Designing a minibinder against ribosomal protein bS6

The target is small ribosomal subunit protein bS6 from Clostridia.

Target sequence: MRAYECLYLVRPDIEDEAYTALVEKFNGVITSGGGEIESVDEWGKRRLAYEVRDYRDGKYILVQFSSNHEVSHEMERLMRISDDVLRFMVTRREEEK

Starting binder sequence: MLEEILEELEEIFDEFKETKDPAKFMDDIEELAKKYGIKMSRSGGDIMITMTKSGGRKKEYVLPDLDDENPDYELFFIAVLRFIKDFYDQ

In silico complex, binder last:
Amino acid sequence: MRAYECLYLVRPDIEDEAYTALVEKFNGVITSGGGEIESVDEWGKRRLAYEVRDYRDGKYILVQFSSNHEVSHEMERLMRISDDVLRFMVTRREEEK
Amino acid sequence: MLEEILEELEEIFDEFKETKDPAKFMDDIEELAKKYGIKMSRSGGDIMITMTKSGGRKKEYVLPDLDDENPDYELFFIAVLRFIKDFYDQ
Repeated sequence: MRAYECLYLVRPDIEDEAYTALVEKFNGVITSGGGEIESVDEWGKRRLAYEVRDYRDGKYILVQFSSNHEVSHEMERLMRISDDVLRFMVTRREEEK
Repeated sequence: MLEEILEELEEIFDEFKETKDPAKFMDDIEELAKKYGIKMSRSGGDIMITMTKSGGRKKEYVLPDLDDENPDYELFFIAVLRFIKDFYDQ
């Protein structure tokens, strides 16, 4: 089990129900894969520093979780093919020595 | 110290928004890290950031490198900001 953070950006014009389903889907990938969610922090709609796919705003979600590598890869795979996810970044925290 | 590092990092990103030069952006971040004793290295498509606390304990972060088809420099900048703040947030 390793500690991960995923910061992802959702298109701002997503419908509320679709937004909720999307966030729950990604959280479910973590938990169903045997991972543990430490926090889900929804930053809300924010102005982007530069346009992404012609959007000037986006909704940021930060998920801190622990999982095996396969779960993190599945997260990346699903986010990469999602029409609603504009950008994402998964980072790994190493254990302190 | 934290305020100084954050101000310089923000200046680097502001410059990048104008220049659109990824190599300079990364070079400037590496120089900033060196100035404040933050170790950065690249290996196998990842970037490792190592920060050392008083007493020699190390905290390491692994981020994806920005050489992809669709690099997100703003997310990278935010991730670096967060790690630096987390390190100093004792």

All structures and effects on binding described here come from computation, and none has been measured.

Trial 1. Given K59A/L63A/A79V/F83E, predicted binding drops, so the starting design remains the template, the best design so far. In it, binder L63 and F83 rest on target T91, A79 grazes target M89 and T91, and K59 has no steady partner. The variant cannot be placed reliably. Stripping hydrophobic cover from T91 is a plausible cause, but the four mutations cannot be judged separately.

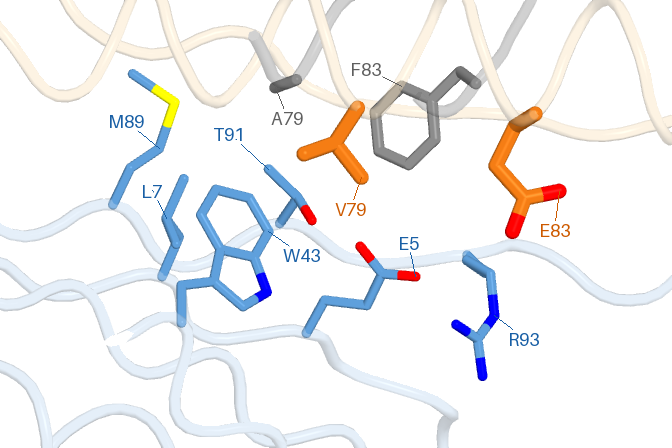
F83E and A79V laid onto the template's pose near target M89, T91 and R93, with old side chains gray, new ones orange and target residues blue. Each close-up shows one of several predicted models, with close polar atoms joined by dashes; only those that persist from model to model count as bonds in the text.

Trial 2. Were the binder to take on E60D/N70D, the expected result would be about the same binding. Binder E60 pairs with target E94 through the backbone, and N70 hydrogen-bonds to target R87. Aspartate could plausibly serve in both places, but the variant's pose is too uncertain to confirm this. The template is unchanged.

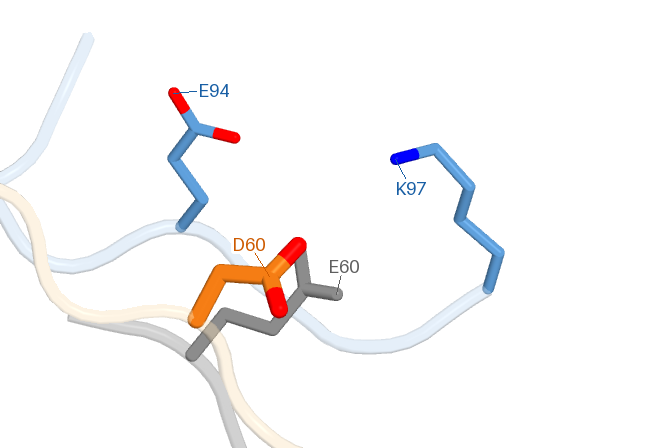
E60D beside target E94 and K97.

Trial 3. Here is what D72P does to this binder: it raises predicted affinity. Binder D72 forms a salt bridge with target R87 and a hydrogen bond with target Y50. Proline gives up both and simply lies against R87. It may compensate by stiffening the loop that leads into the binder's third helix. D72P enters the template.

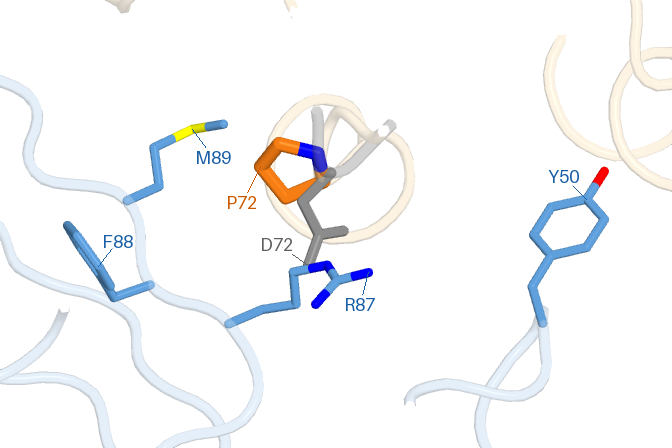
D72P with target Y50, R87, F88 and M89.

Trial 4. The computed verdict on F76M is greatly reduced binding. Binder F76, in the third helix, leans on target M89, and without it no dependable pose emerges. Methionine is also hydrophobic, so the flat, rigid shape of the ring may be what matters. F76 stays.

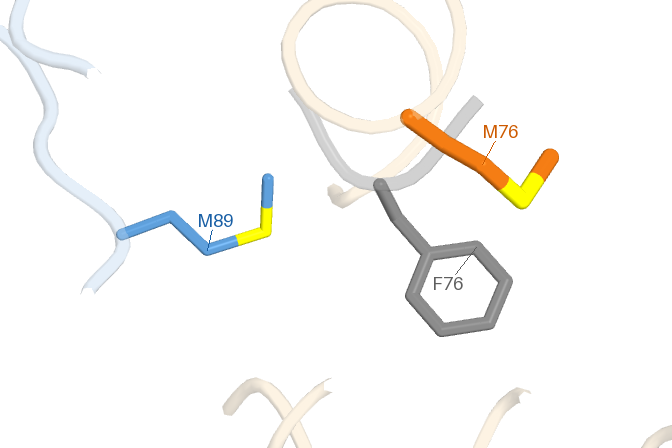
F76M next to target M89.

Trial 5. With E74I, the modelled affinity of the binder for the target falls sharply. Binder E74, early in the third helix, hydrogen-bonds to target Y60 and to the backbone of target A49. The variant's placement is unresolved, but an isoleucine side chain can form neither bond, which suggests that a polar anchor is lost. The mutation is dropped.

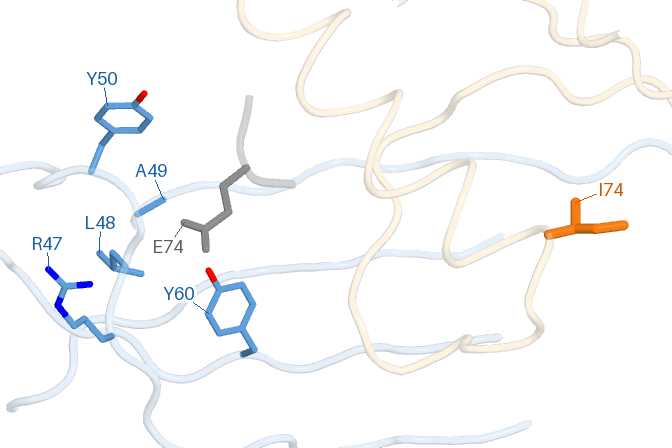
E74I laid onto the template's pose near target A49, Y50 and Y60.

Trial 6. The predicted effect of L75F on binding is strongly detrimental. Binder L75 reaches from the third helix to target L7, Y60, R87, F88 and M89, on the face of the sheet. The variant finds no convincing position, perhaps because a site that fits leucine closely cannot admit the larger ring. The template keeps L75.

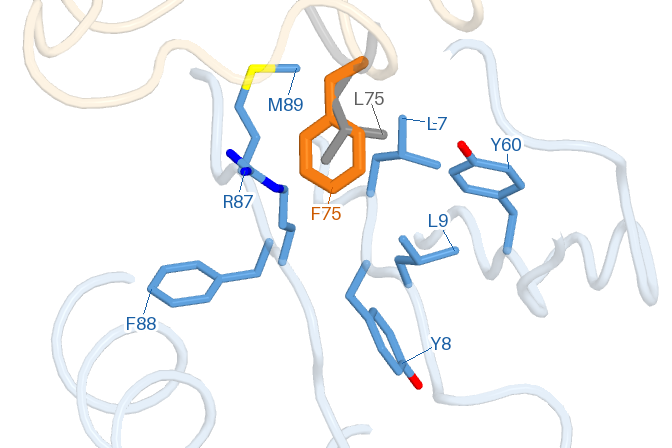
L75F among target L7, Y60, R87, F88 and M89.

Trial 7. Given L75F/D86Q, computed binding drops steeply. Besides the ring at position 75, this trial removes the charge behind the salt bridge from binder D86 to target R93. The pose is again uncertain. Since L75F alone suffices for a large loss, little can be inferred about D86Q, and neither is kept.

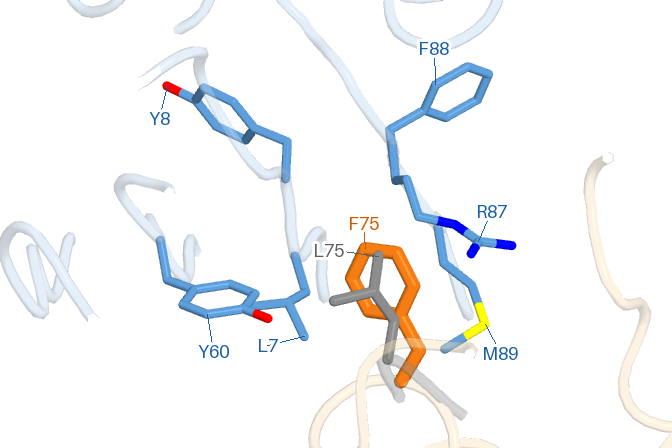
L75F, from the double mutant, with target L7, Y60, R87 and M89.

Trial 8. Were the binder to take on P64V, the predicted result would be a large loss of binding. Binder P64 sits against target M89 in the loop after the third strand. Valine yields no trustworthy pose. Although similar in size, it lacks the ring that restrains the backbone and probably shapes this loop. P64 remains.

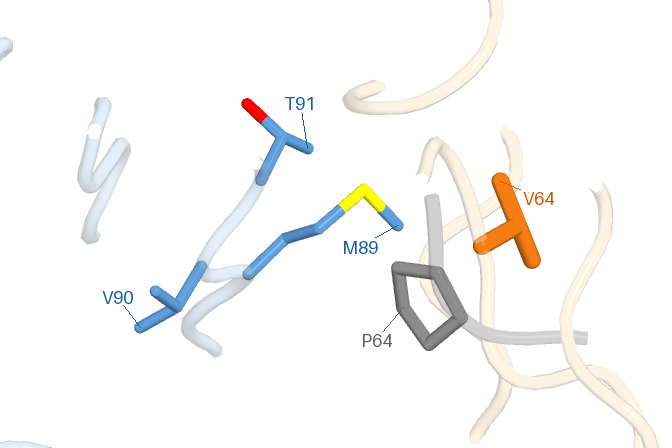
P64V laid onto the template's pose beside target M89, V90 and T91.

Trial 9. The pair E60M/V62I raises predicted affinity. Both positions lie in the binder's third strand and keep their backbone hydrogen bonds, to target E94 and R92 respectively. M60 removes a negative charge close to E94, while I62 touches both R92 and E94, where valine reaches only R92. Either change could outweigh the lost contact between binder F83 and target T91. Both are carried forward.

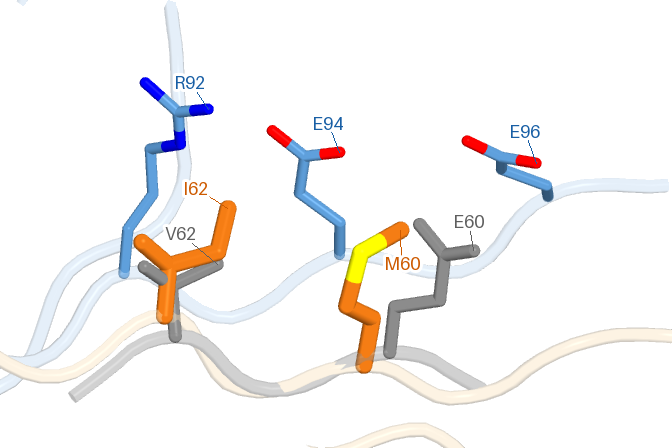
E60M and V62I alongside target R92, E94 and E96.

Trial 10. The modelled verdict on M60P is much weaker binding. Binder M60 pairs with the backbone of target E94. Proline has no amide hydrogen and fits poorly within a strand, so it probably disrupts that pairing, though no reliable structure is available to show it. The template retains M60.

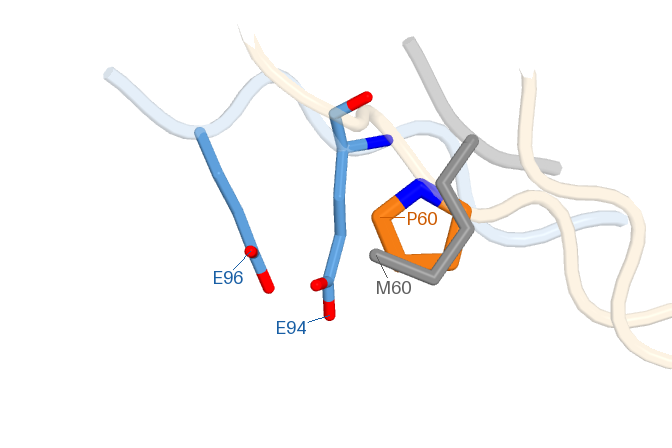
M60P laid onto the template's pose near target E94 and E96.

Trial 11. With D46E/L63S, the expected affinity rises. Binder position 46, in the second strand, has no lasting target contact before or after. At 63, leucine's packing on target T91 gives way to a serine that only skims target V90. Elsewhere, binder Y61 gains a hydrogen bond to target E94, and binder I78 leaves target Y60. These contacts do not clearly explain the gain. Both mutations join the template.

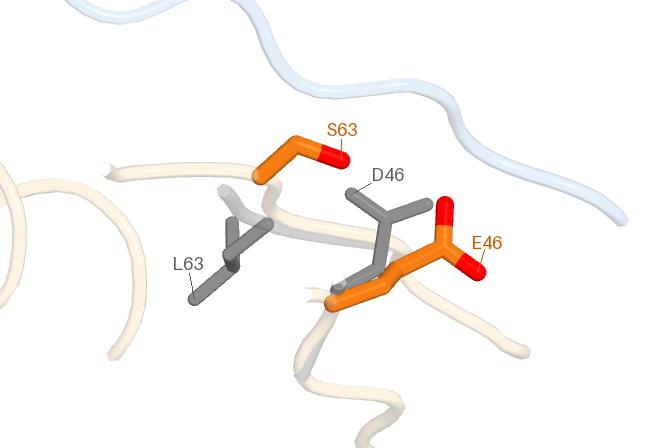
L63S and D46E, with the old binder laid onto the new pose and no target residue near enough to draw.

Trial 12. The computed effect of P71F on binding is favorable. Binder P71, in the loop before the third helix, hardly reaches target Y50 and R87, whereas phenylalanine settles against target M89. Binder E74 also gains packing on target Y60. Added cover for the hydrophobic methionine is a likely source of the benefit, and F71 is adopted.

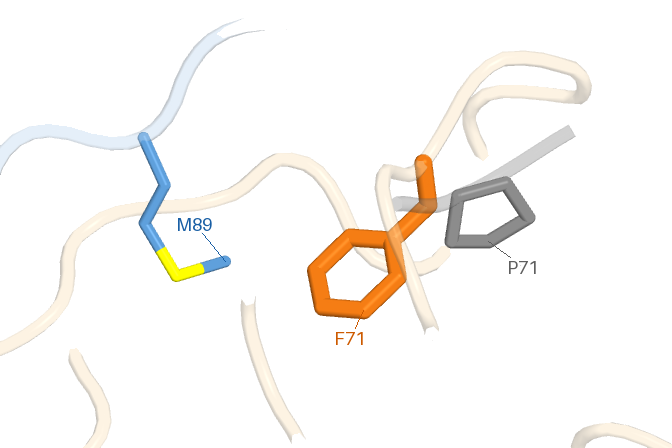
P71F with target M89.

Trial 13. Given K17V/M60L/A79M/Y88F, predicted binding rises. Where binder A79 scarcely meets the sheet, M79 extends across target E5, L7, L62, M89 and T91. Binder V17 keeps the contact with target A49, and F88, like Y88, has no steady partner. Binder L60 rests on target T91, as M60 by now does, suggesting that the third strand has shifted. Binder K20 gains contact with target Y50, and binder I78 replaces E74 in packing on target Y60. Filling the space at 79 is the most evident explanation, although it is not isolated here. All four mutations pass into the template.

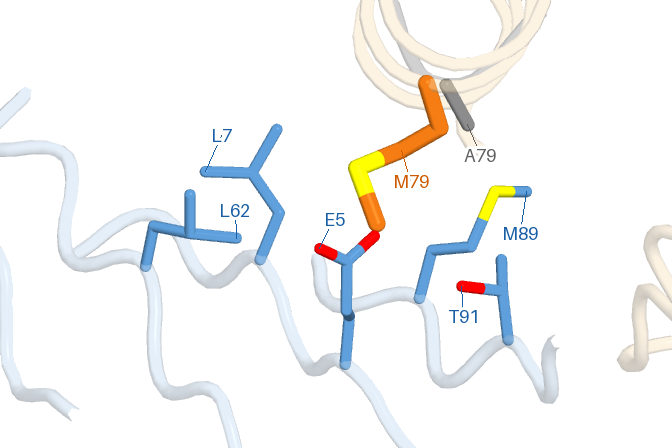
A79M with target E5, L7, L62, M89 and T91.

Trial 14. Were the binder to take on V17L/K59H/L60Y/F76W, the modelled result would be a severe loss of binding. Binder H59 keeps the backbone bond to target E94 but trades lysine's salt bridge with target E96 for a hydrogen bond and packing. Binder residue 60 moves from target T91 to R93, and W76 stays on target M89. Binder L17 now reaches target Y50, while F13, F16 and K20 all lose it. The disturbed cluster around Y50 and the missing salt bridge may both contribute. None of the four is kept.

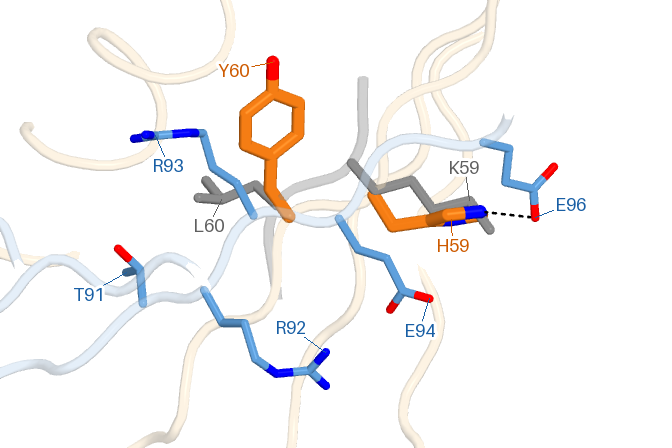
K59H and L60Y along target T91, R93, E94 and E96.

Trial 15. The set K20R/S63N/P72D/M79A lowers predicted affinity. Binder R20 still meets target Y50, and position 63 stays marginal. D72 restores the salt bridge to target R87 but loses target M89, binder N70 lets go of R87, and A79 surrenders methionine's broad contact with the sheet. The reversions at 72 and 79 are the likeliest causes, in keeping with trials 3 and 13. The template stands.

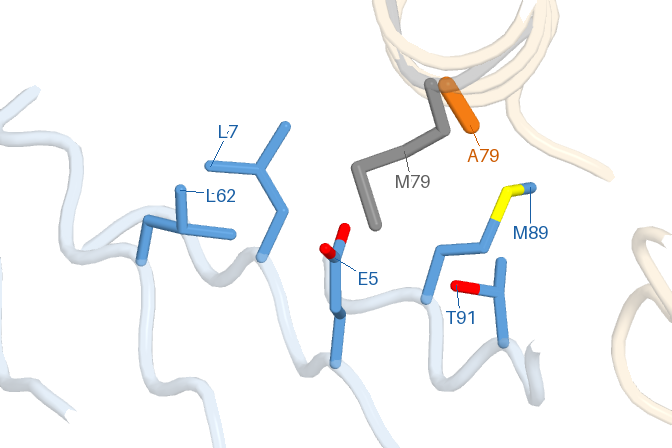
M79A facing target E5, L7, L62, M89 and T91.

Trial 16. The predicted verdict on Y73P is greatly reduced binding. At the start of the third helix, the backbone of binder Y73 hydrogen-bonds to target Y50. Proline loses this bond, probably for lack of an amide hydrogen. Binder E74 gains contacts with Y50 but loses its bond to the backbone of target A49, and binder F13 and F71 part from target Y50 and M89 respectively. Y73 is retained.

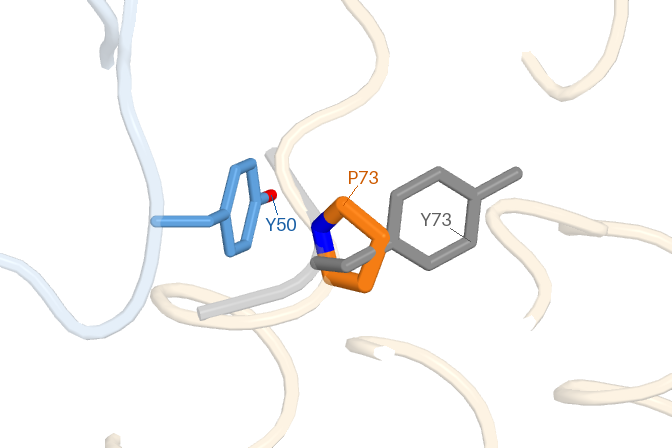
Y73P beside target Y50.

Trial 17. With F83K, the computed affinity falls a long way. Binder F83, in the third helix, lies against target R93. Lysine gains a salt bridge to target E5 but brings a positive charge near that arginine, and the hydrogen bonds from binder Y73 and E74 to target Y50 and Y60 disappear. The new ion pair apparently cannot repay the repulsion and lost packing, and F83 stays.

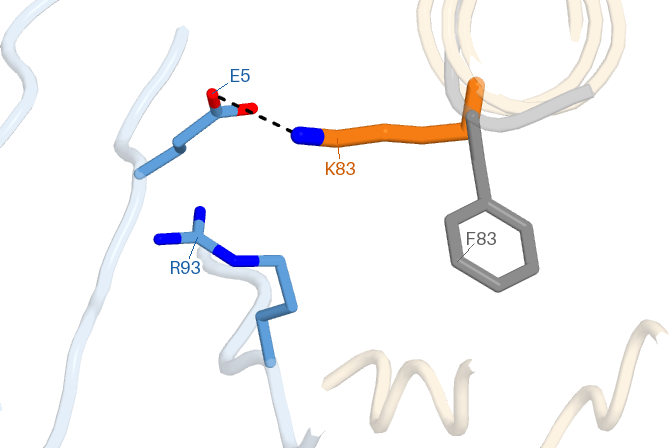
F83K with target E5 and R93.

Trial 18. The expected effect of A23S/Y73P on binding is strongly detrimental. Binder position 23, in the second helix, has no steady target contact as either residue. P73 again forfeits the backbone bond to target Y50, and binder F13, V17 and F71 lose packing contacts. The resemblance to trial 16 points to the proline, with no evident rescue by serine. Neither mutation is adopted.

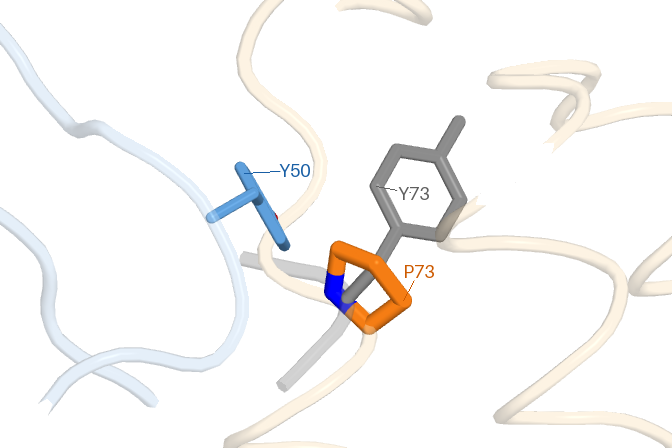
Y73P, from the double mutant, near target Y50.

Trial 19. Given E74Y/R82Q, predicted binding drops markedly. Binder Y74 lies against target L9, Y50 and V52 but abandons glutamate's hydrogen bonds to target A49, Y50 and Y60. Binder Q82 relieves a like-charge approach to target R93, at the price of the salt bridge to target E5. Trial 5 suggests that losing E74 could be enough, though R82Q may add to the cost. The template is unchanged.

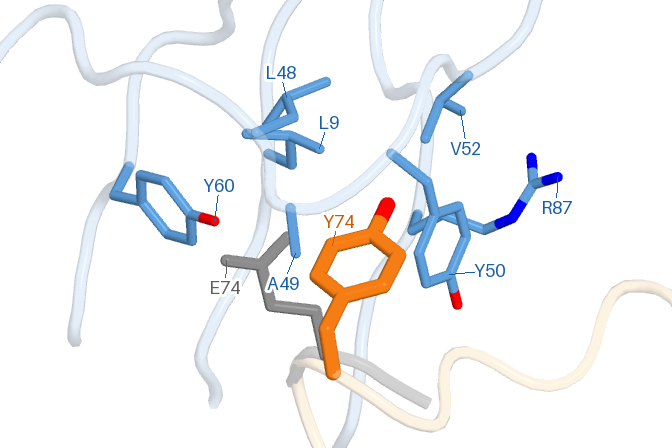
E74Y among target L9, A49, Y50, V52 and Y60.

The best design is the template from trial 13, which is predicted to bind far better than the start. It carries K17V/D46E/E60L/V62I/L63S/P71F/D72P/A79M/Y88F.

Final sequence: MLEEILEELEEIFDEFVETKDPAKFMDDIEELAKKYGIKMSRSGGEIMITMTKSGGRKKLYISPDLDDENFPYELFFIMVLRFIKDFFDQ

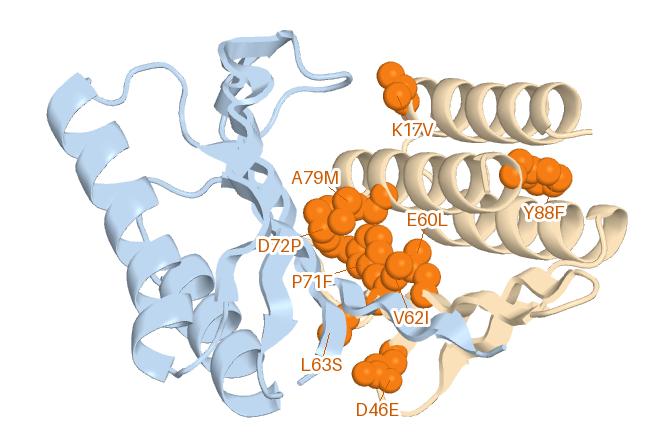
The final complex, with the target pale blue, the binder pale orange and side chains that differ from the start as orange spheres.

The predictions favor a binder that covers the target's sheet around L7, M89 and T91 with well-fitted hydrophobic side chains: leucine at 75, phenylalanine at 71 and 76, and probably methionine at 79. Next to these, they favor proline at 72 against target R87, a backbone amide at 73 for target Y50, and glutamate at 74 to bond with target A49 and Y60. Binder F13, F16, V17 and K20 enclose the target's A49–Y50 loop, while F83 meets target R93, flanked by salt bridges from R82 and D86 to target E5 and R93. Binder residues 57, 59 and 61 pair by backbone with target E96, E94 and R92, and this acidic edge appears to suit basic residues at 57 and 59, with nonpolar ones at 60 and 62.

The predictions disfavor proline at 60 or 73, valine in place of P64, a ring at 75, methionine at 76, a hydrophobic replacement for E74 and a charge at 83. In these models, a salt bridge gained at the expense of packing or loop shape is a poor exchange.